The target was a methyltransferase domain-containing protein from the Parcubacteria group.

Target sequence: MPFLHPSIVTQYLEILPGMRIADFGCGSGHWAIILARAVGSSGTVFAIDVQESALEATRAQARLAHITNVETIRGNVEVPGATMLKDRTVDAVMISNMLFQADEKEKVAGEAARIIKPGGRLFLIDWDPATEQTTPSLGPPLAQRMTRQDAEQLFTSKGFHFEKEFNAGSHHYGLIFRI

Starting minibinder sequence: MTREEKNKAYIEELVRKAQKLVEKYIKEDPDFGEMLSDGRIQVSIKDLDGKRYKLKYKDGKLIIEQ

A model of the two together, with the target as the first chain:
């Protein structure tokens, strides 16, 4: 399996046209663009990052892809309310390749829990500590990676329940939670 | 080939494989390249004897860190 293949992953996520999705720690917009295409012009992706340079890159990628339904928000998802999104306003939150480096993981999970509509979903993609056995091995330091069990405990502590696991590539796990 | 020569060839193969993987992922995701450059993402290989080598990304190339 390649690293992350968005077209394979999006099949597992069952993204529907018209959905409103927040992308926590959007970076240069990799997931924001994929999700924006999947939800279509009737939906919206909120691309959230602390770094203005990341948001500039996201907007540039959206322009190159002819995508108009990405809204950038400068905010720290580790601070309650800093997304500037209202309670229960999105259908889903995507957290990809960011949670492992967050200091306030419980506050990230809390912000996701706050903004997701009842019955909405959380998509988590992060580095799998089990892939340390492979060669070549790629990823953050082993001690920084979250196990699936730690991730499940984190999100269940915020009112999510585990729905399923999906294949997110050879160095990652993918988890879907519902609230 | 001696065991030492076989292991050296194997290490060289793993470095080449790692280089191709890194080049592919940098091309697909600019954020991966940034994380690799600032150390948030690490690359390592394991030789035939189980010894680990950390690879450093410098000037577009993976090299074994001493």
């Amino acid at each position: 399996m390649p690293f992350l293949h968005p077209s394979i992953v999006t099949q597992y996520l069952e993204i529907l046209p018209g959905m409103r999705i927040a992308d926590f720690g959007c970076g240069s917009g990799h997931w924001a663009i994929i999700l924006a295409r999947a939800v279509g012009s009737s939906g919206t992706v909120f691309a959230i990052d602390v770094q203005e340079s990341a948001l500039e890159a996201t907007r540039a990628q959206a322009r190159l892809a002819h995508i108009t339904n990405v809204e950038t928000i400068r905010g720290n998802v580790e601070v309650p309310g800093a997304t500037m999104l209202k309670d229960r306003t999105v259908d889903a939150v995507m957290i990809s390749n960011m949670l492992f480096q967050a200091d306030e993981k419980e506050k990230v999970a809390g912000e996701a829990a706050r903004i997701i509509k009842p019955g909405g979903r959380l998509f988590l993609i992060d580095w799998d500590p089990a892939t340390e056995q492979t060669t070549p091995s790629l990823g953050p330091p082993l001690a920084q990676r979250m196990t699936r069990q730690d991730a499940e405990q984190l999100f269940t502590s915020k009112g999510f329940h585990f729905e399923k696991e999906f294949n997110a590539g050879s160095h990652h796990y993918g988890l879907i939670f519902r609230i | 080939m001696t065991r030492e020569e076989k292991n050296k060839a194997y290490i060289e193969e793993l470095v080449r494989k790692a280089q191709k993987l890194v080049e592919k992922y940098i091309k697909e995701d600019p954020d991966f390249g940034e994380m690799l450059s600032d150390g948030r993402i690490q690359v390592s290989i394991k030789d035939l004897d189980g010894k680990r080598y950390k690879l450093k990304y410098k000037d577009g190339k993976l090299i074994i860190e001493q």

All structures and binding outcomes described here came from a predictive model, not from measurement.

The binder mutant Ala18→Ser/Arg40→Lys ranked worse than the starting design, the initial reference. Ser18, in helix 1, still lay against target Pro136. Loop residue Arg40 had skimmed target Gln101 and Gly139–Pro141, whereas Lys40 contacted target Asn97 and hydrogen-bonded to the target's Gly25 backbone. The binder shifted, and its Arg52 lost a salt bridge to target Glu132, a cost the new bond apparently did not offset.

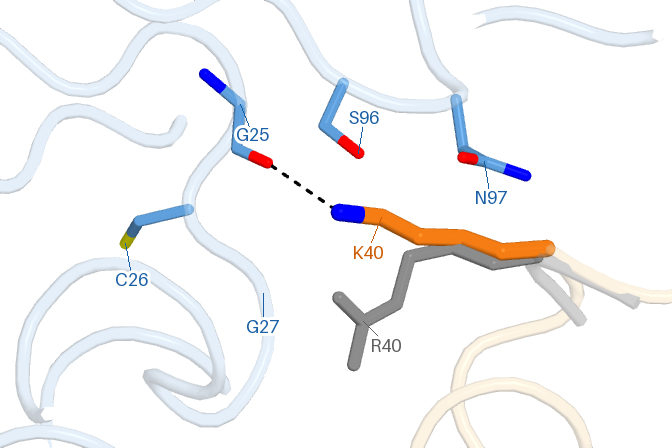
Arg40→Lys near target Gly25 and Asn97, with the old binder overlaid on the new pose (old side chain gray, new orange, target residues blue). Only one of the repeated predictions is pictured each time, with dashes for its possible hydrogen bonds; a bond that most other predictions lack is treated as absent in the text.

Glu28→Lys/Ile45→Gly produced a large predicted loss. Position 28, in helix 1, remained marginal to the interface. In strand 1, Gly45 gave up the isoleucine's packing against target Pro136, and neighbouring Lys46 lost its backbone hydrogen bond to target Thr135. A flexible glycine may have loosened the strand.

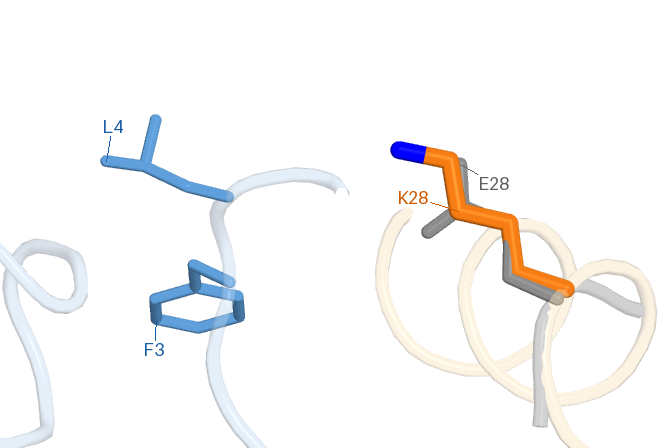
Glu28→Lys beside target Phe3 and Leu4.

Lys24→Met/Phe32→Glu left predicted binding about the same. Met24 retained the helix 1 contact with target Pro2. In helix 2, Glu32 traded aromatic packing on target Trp127 and Leu138 for a hydrogen bond to target Asn97. New contacts elsewhere, with target His30, His171 and His172, may have compensated.

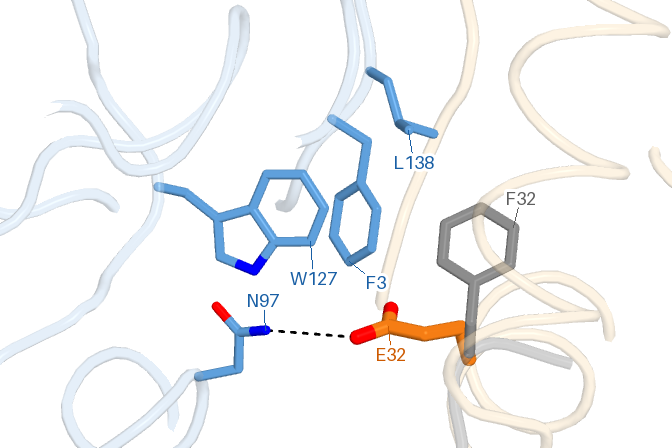
Phe32→Glu among target Phe3, Asn97, Trp127 and Leu138.

Ala18→Gly/Ser44→Thr ranked better and became the reference. Gly18 only grazed target Pro136, while Thr44 preserved the backbone hydrogen bond between strand 1 and target Ser137. Binder Tyr25 gained packing against target His171. Threonine's preference for strands may have helped, although neither mutation was tested alone.

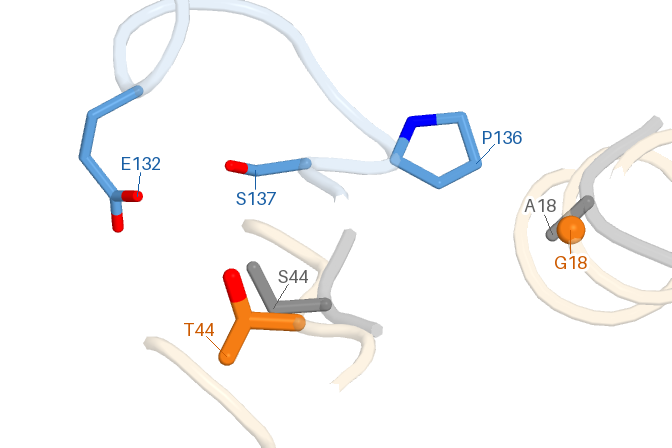
Ser44→Thr and Ala18→Gly near target Glu132, Pro136 and Ser137.

Predicted binding was far weaker for Glu28→Lys/Arg40→Leu. Lys28 lost the glutamate's faint contacts with target Pro2, Phe3 and His30, and Leu40 brushed target Trp127 instead of the surface around Gln101 and Pro141. The pose shifted, separating binder Tyr25 from target His171. The original side chains may have helped orient the binder despite their light contacts.

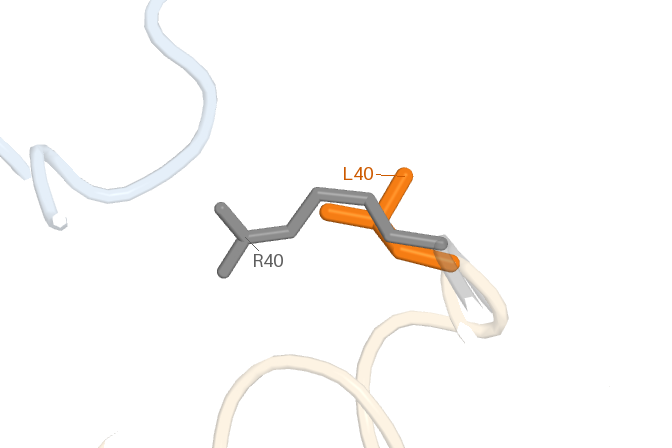
Arg40→Leu, with the old binder overlaid on the new pose and no target residue close enough to draw.

By the model, Arg40→Asp/Gln42→Tyr was less likely to bind than the reference. Asp40 formed a hydrogen bond to target Ser28. In strand 1, Tyr42 kept the backbone bond to target Gly139 but packed against Gly139 and Pro140 rather than Pro141. The binder again moved, losing the hydrogen bond from its Tyr25 to target His171.

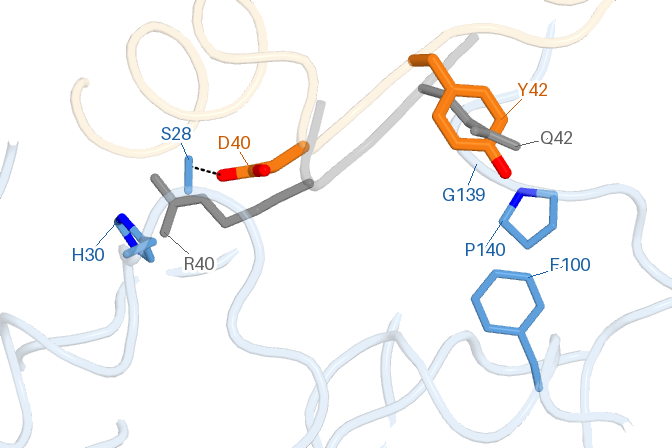
Gln42→Tyr and Arg40→Asp with target Ser28, Gly139 and Pro140, the old binder overlaid on the new pose.

Asp31→Leu/Arg52→Lys ranked far worse. Asp31, in helix 2, had hydrogen-bonded to the backbone and side chain of target Ser28. Leucine, whose side chain cannot form such bonds, instead lay against target Leu4 and His30 in a shifted pose. In strand 2, Lys52 did not maintain the salt bridge to target Glu132. Losing these polar anchors probably outweighed new bonds from binder Asp29 and Glu34.

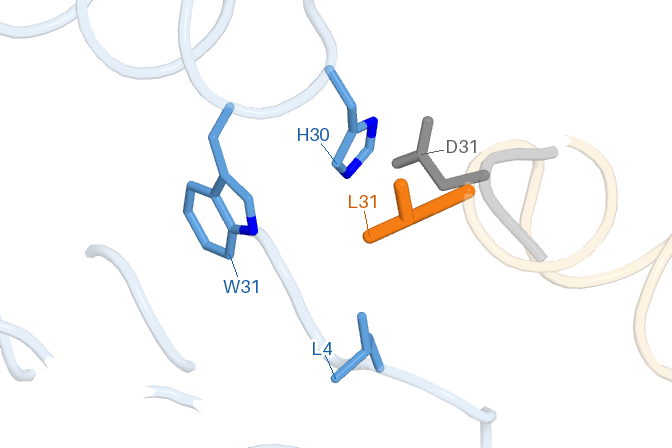
Asp31→Leu near target Leu4, His30 and Trp31, with the old binder overlaid on the new pose.

Gln42→Glu/Ile45→Leu made no appreciable difference to the ranking. Glu42 kept both the backbone bond to target Gly139 and the packing on Pro141, and Leu45 still covered target Pro136. Replacements of similar size thus appeared to be tolerated along this strand.

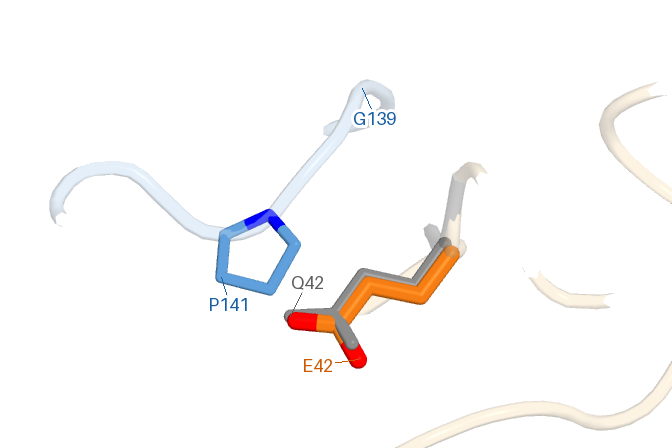
Gln42→Glu beside target Gly139 and Pro141.

Gly18→Arg/Gln42→Ile gave a large predicted loss. The model could not place the binder reliably, so no new contacts could be assigned. Position 18 had faced target Pro136, where a long, charged arginine may not have fitted, but an effect of Ile42 beside target Gly139 could not be excluded.

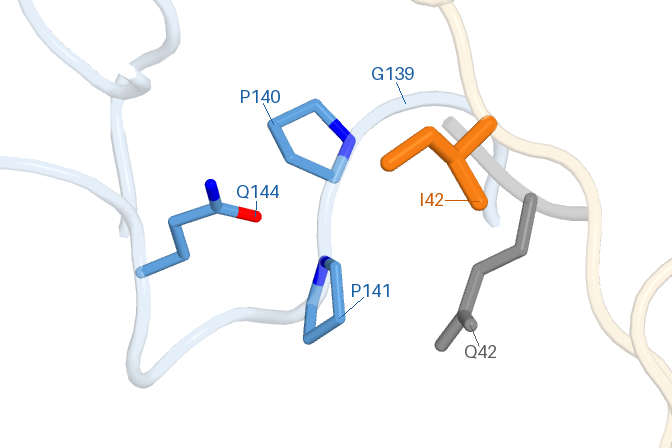
Gln42→Ile with target Gly139, Pro140, Pro141 and Gln144.

Lys17→Ala/Asp29→Gln yielded a predicted gain and was carried forward. Ala17, in helix 1, still packed against target Pro136, suggesting that a methyl group sufficed. Loop residue Gln29 kept the aspartate's contacts with target Phe3 and His30 and added a hydrogen bond to His30, perhaps through its longer reach. Binder Leu21 also gained contact with target His171, while binder Phe32 exchanged target Leu138 for Asn97.

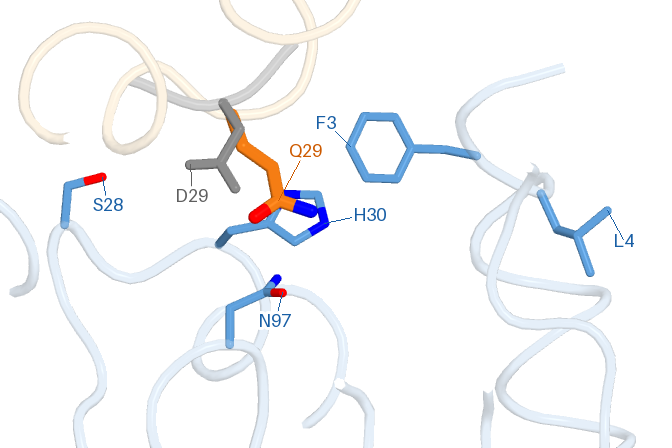
Asp29→Gln near target Phe3, Ser28 and His30.

Leu14→Tyr/Tyr25→Val ranked about level with the new reference. In helix 1, Tyr14 extended the contact with target Thr135 to Pro136. Val25 still touched target Phe3 and Leu138 but lost Pro2, Trp127 and the hydrogen bond to His171. Either the changes offset each other or the tyrosine at 25 mattered less than its contacts implied.

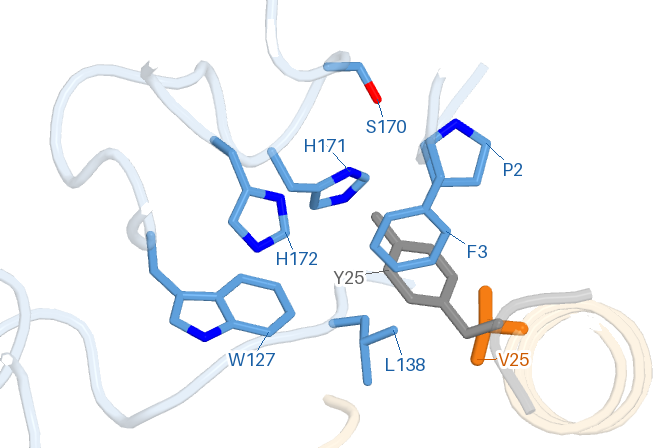
Tyr25→Val among target Pro2, Phe3, Trp127, Leu138 and His171.

Phe32→Glu/Arg52→Met was much less likely to bind, according to the model. In a shifted pose, Glu32 left target Asn97 and Trp127 and hydrogen-bonded to the target's Ser170–His172 segment. Uncharged Met52 rested against target Gln133, with no salt bridge to Glu132. Since Glu32 had been tolerated earlier, the missing charge at 52 was the likelier cause, though the background also differed.

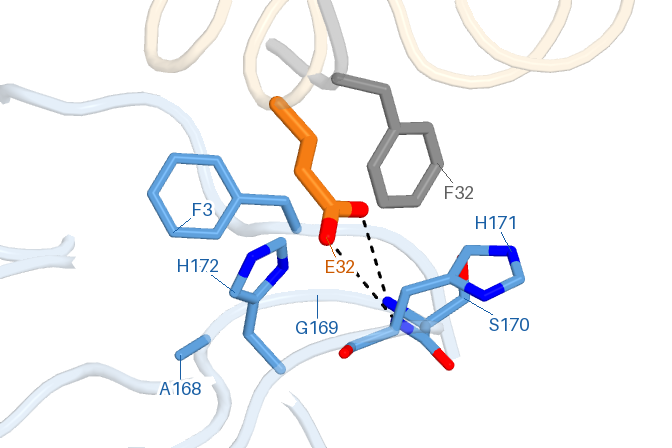
Phe32→Glu near target Phe3 and Gly169–His172, with the old binder overlaid on the new pose.

A large predicted loss followed Met35→Phe/Arg40→Glu. Met35, in helix 2, had lightly touched target Asn97, whereas Phe35 made no persistent contact. Glu40 reversed the charge but still skimmed target Gln101, Pro140 and Pro141. The damage appeared indirect, as binder Gln29 and Asp31 lost hydrogen bonds to target His30 and the Ser28 backbone, respectively.

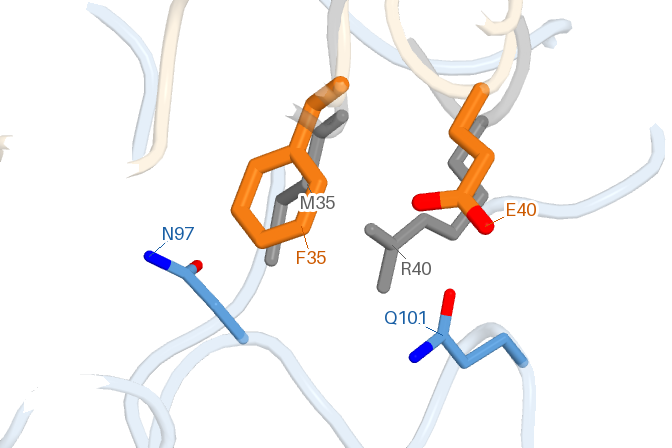
Arg40→Glu and Met35→Phe near target Asn97 and Gln101.

Tyr10→Gln/Gln42→Tyr ranked well below the reference. Gln10, in helix 1, lost only a faint contact with target Thr135, and Tyr42 retained the interactions with target Gly139 and Pro141. Binder Leu21 and Tyr25 no longer packed on target His171, but the contacts at the mutated sites did not explain so large a drop.

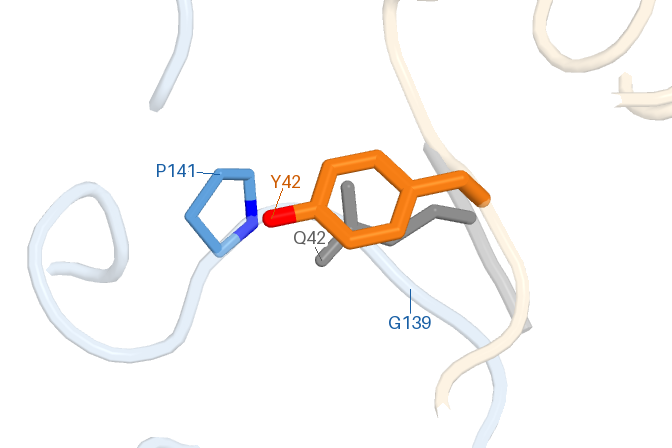
Gln42→Tyr beside target Gly139 and Pro141.

With Tyr25→His/Asp31→Asn, predicted binding was far weaker. His25 retained only target Leu138. Asn31 lost the hydrogen bonds to target Ser28 and merely grazed target Gln51, while binder Gln29 parted from target His30. Because asparagine resembles aspartate in size, the result suggested that the Ser28 site favored a carboxylate.

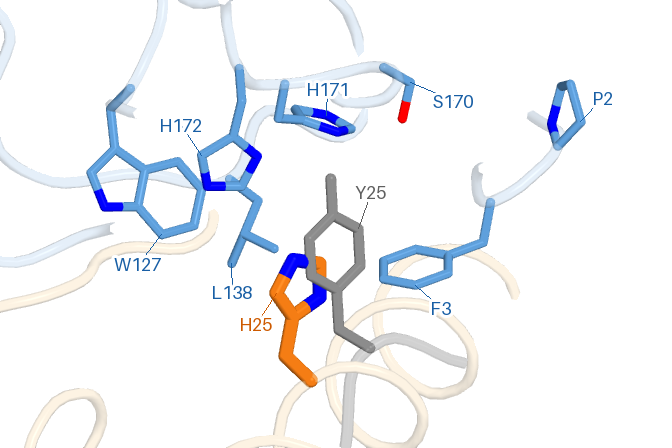
Tyr25→His among target Pro2, Phe3, Trp127, Leu138 and His171.

Lys24→Ala/Arg52→Lys strengthened predicted binding and became the reference. Ala24 packed against target Pro2, which the lysine had only brushed, and Lys52 kept the salt bridge to target Glu132. Binder Leu21 and Ile41 gained contact with target Leu138, and binder Tyr25 added a hydrogen bond to target Ser170, suggesting a closer fit. Lysine could therefore serve at 52, pointing to Leu31 as the main liability in Asp31→Leu/Arg52→Lys.

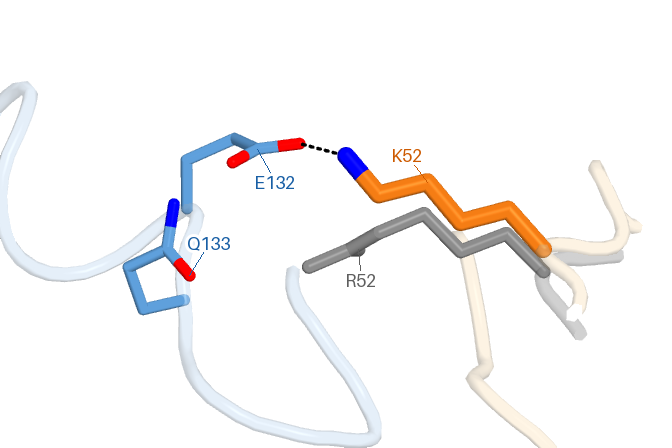
Arg52→Lys near target Glu132 and Gln133.

Met35→Ser/Lys52→Gln ranked far worse. Neither new side chain held a target contact: Ser35 no longer reached target Asn97, and neutral Gln52 could not form the salt bridge to target Glu132. Helix 1 also lost contacts with target Pro2, Ser170 and His171. The result was consistent with a need for positive charge at 52, although Ser35 may have contributed.

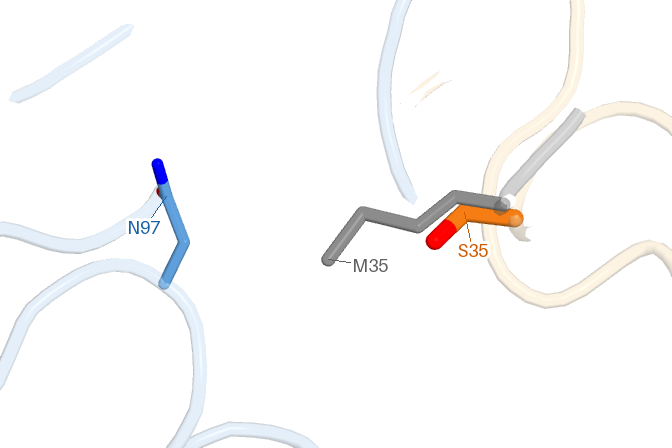
Met35→Ser near target Asn97.

Tyr25→His/Gln29→Asp left the ranking essentially unchanged, and the reference was retained. His25 packed against target Met1, Phe3, Leu138 and His171 without the tyrosine's hydrogen bonds. Asp29 still touched target His30 but no longer hydrogen-bonded to it. These bonds thus seemed dispensable here, and the tolerance of His25 implicated Asn31 in the earlier loss with Tyr25→His/Asp31→Asn.

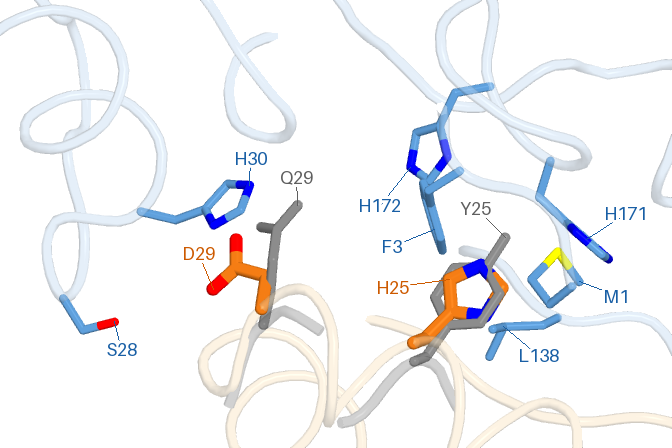
Tyr25→His and Gln29→Asp near target Met1, Phe3, His30, Leu138 and His171.

The best design overall carried Lys17→Ala/Ala18→Gly/Lys24→Ala/Asp29→Gln/Ser44→Thr/Arg52→Lys. It ranked far better than the starting design, and its interface was predicted with confidence.

Final sequence: MTREEKNKAYIEELVRAGQKLVEAYIKEQPDFGEMLSDGRIQVTIKDLDGKKYKLKYKDGKLIIEQ

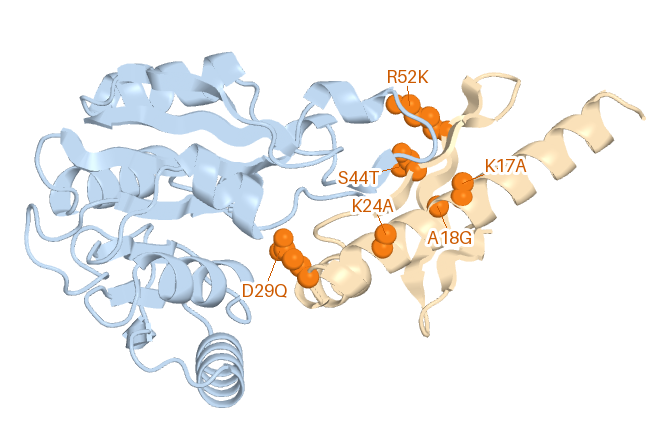
The final complex, with the target pale blue, the binder pale orange and side chains differing from the start shown as orange spheres.

The predictions favored a binder whose strand 1 paired with the target through backbone bonds from positions 42, 44 and 46 to target Gly139, Ser137 and Thr135. Suitable side chains were glutamine or glutamate at 42, threonine at 44, and isoleucine or leucine at 45. Polar anchors flanked this pairing: binder Asp31 at target Ser28, and lysine or arginine at binder position 52 opposite target Glu132.

Binder Leu21, Tyr25, Phe32 and Ile41 covered the largely hydrophobic target surface formed by Phe3, Trp127, Leu138 and His171, although positions 25 and 32 accepted alternatives in some combinations. Small residues at binder positions 17, 18 and 24, facing target Pro136 and Pro2, accompanied the predicted gains, as did Gln29 beside target His30.

The model disfavored mutants that replaced binder Asp31, Met35 or Arg40, or removed the charge at 52. It also disfavored those carrying Arg18, Lys28, Gly45, or tyrosine or isoleucine at 42. Because mutations were always made in pairs, these preferences for individual residues remained inferences.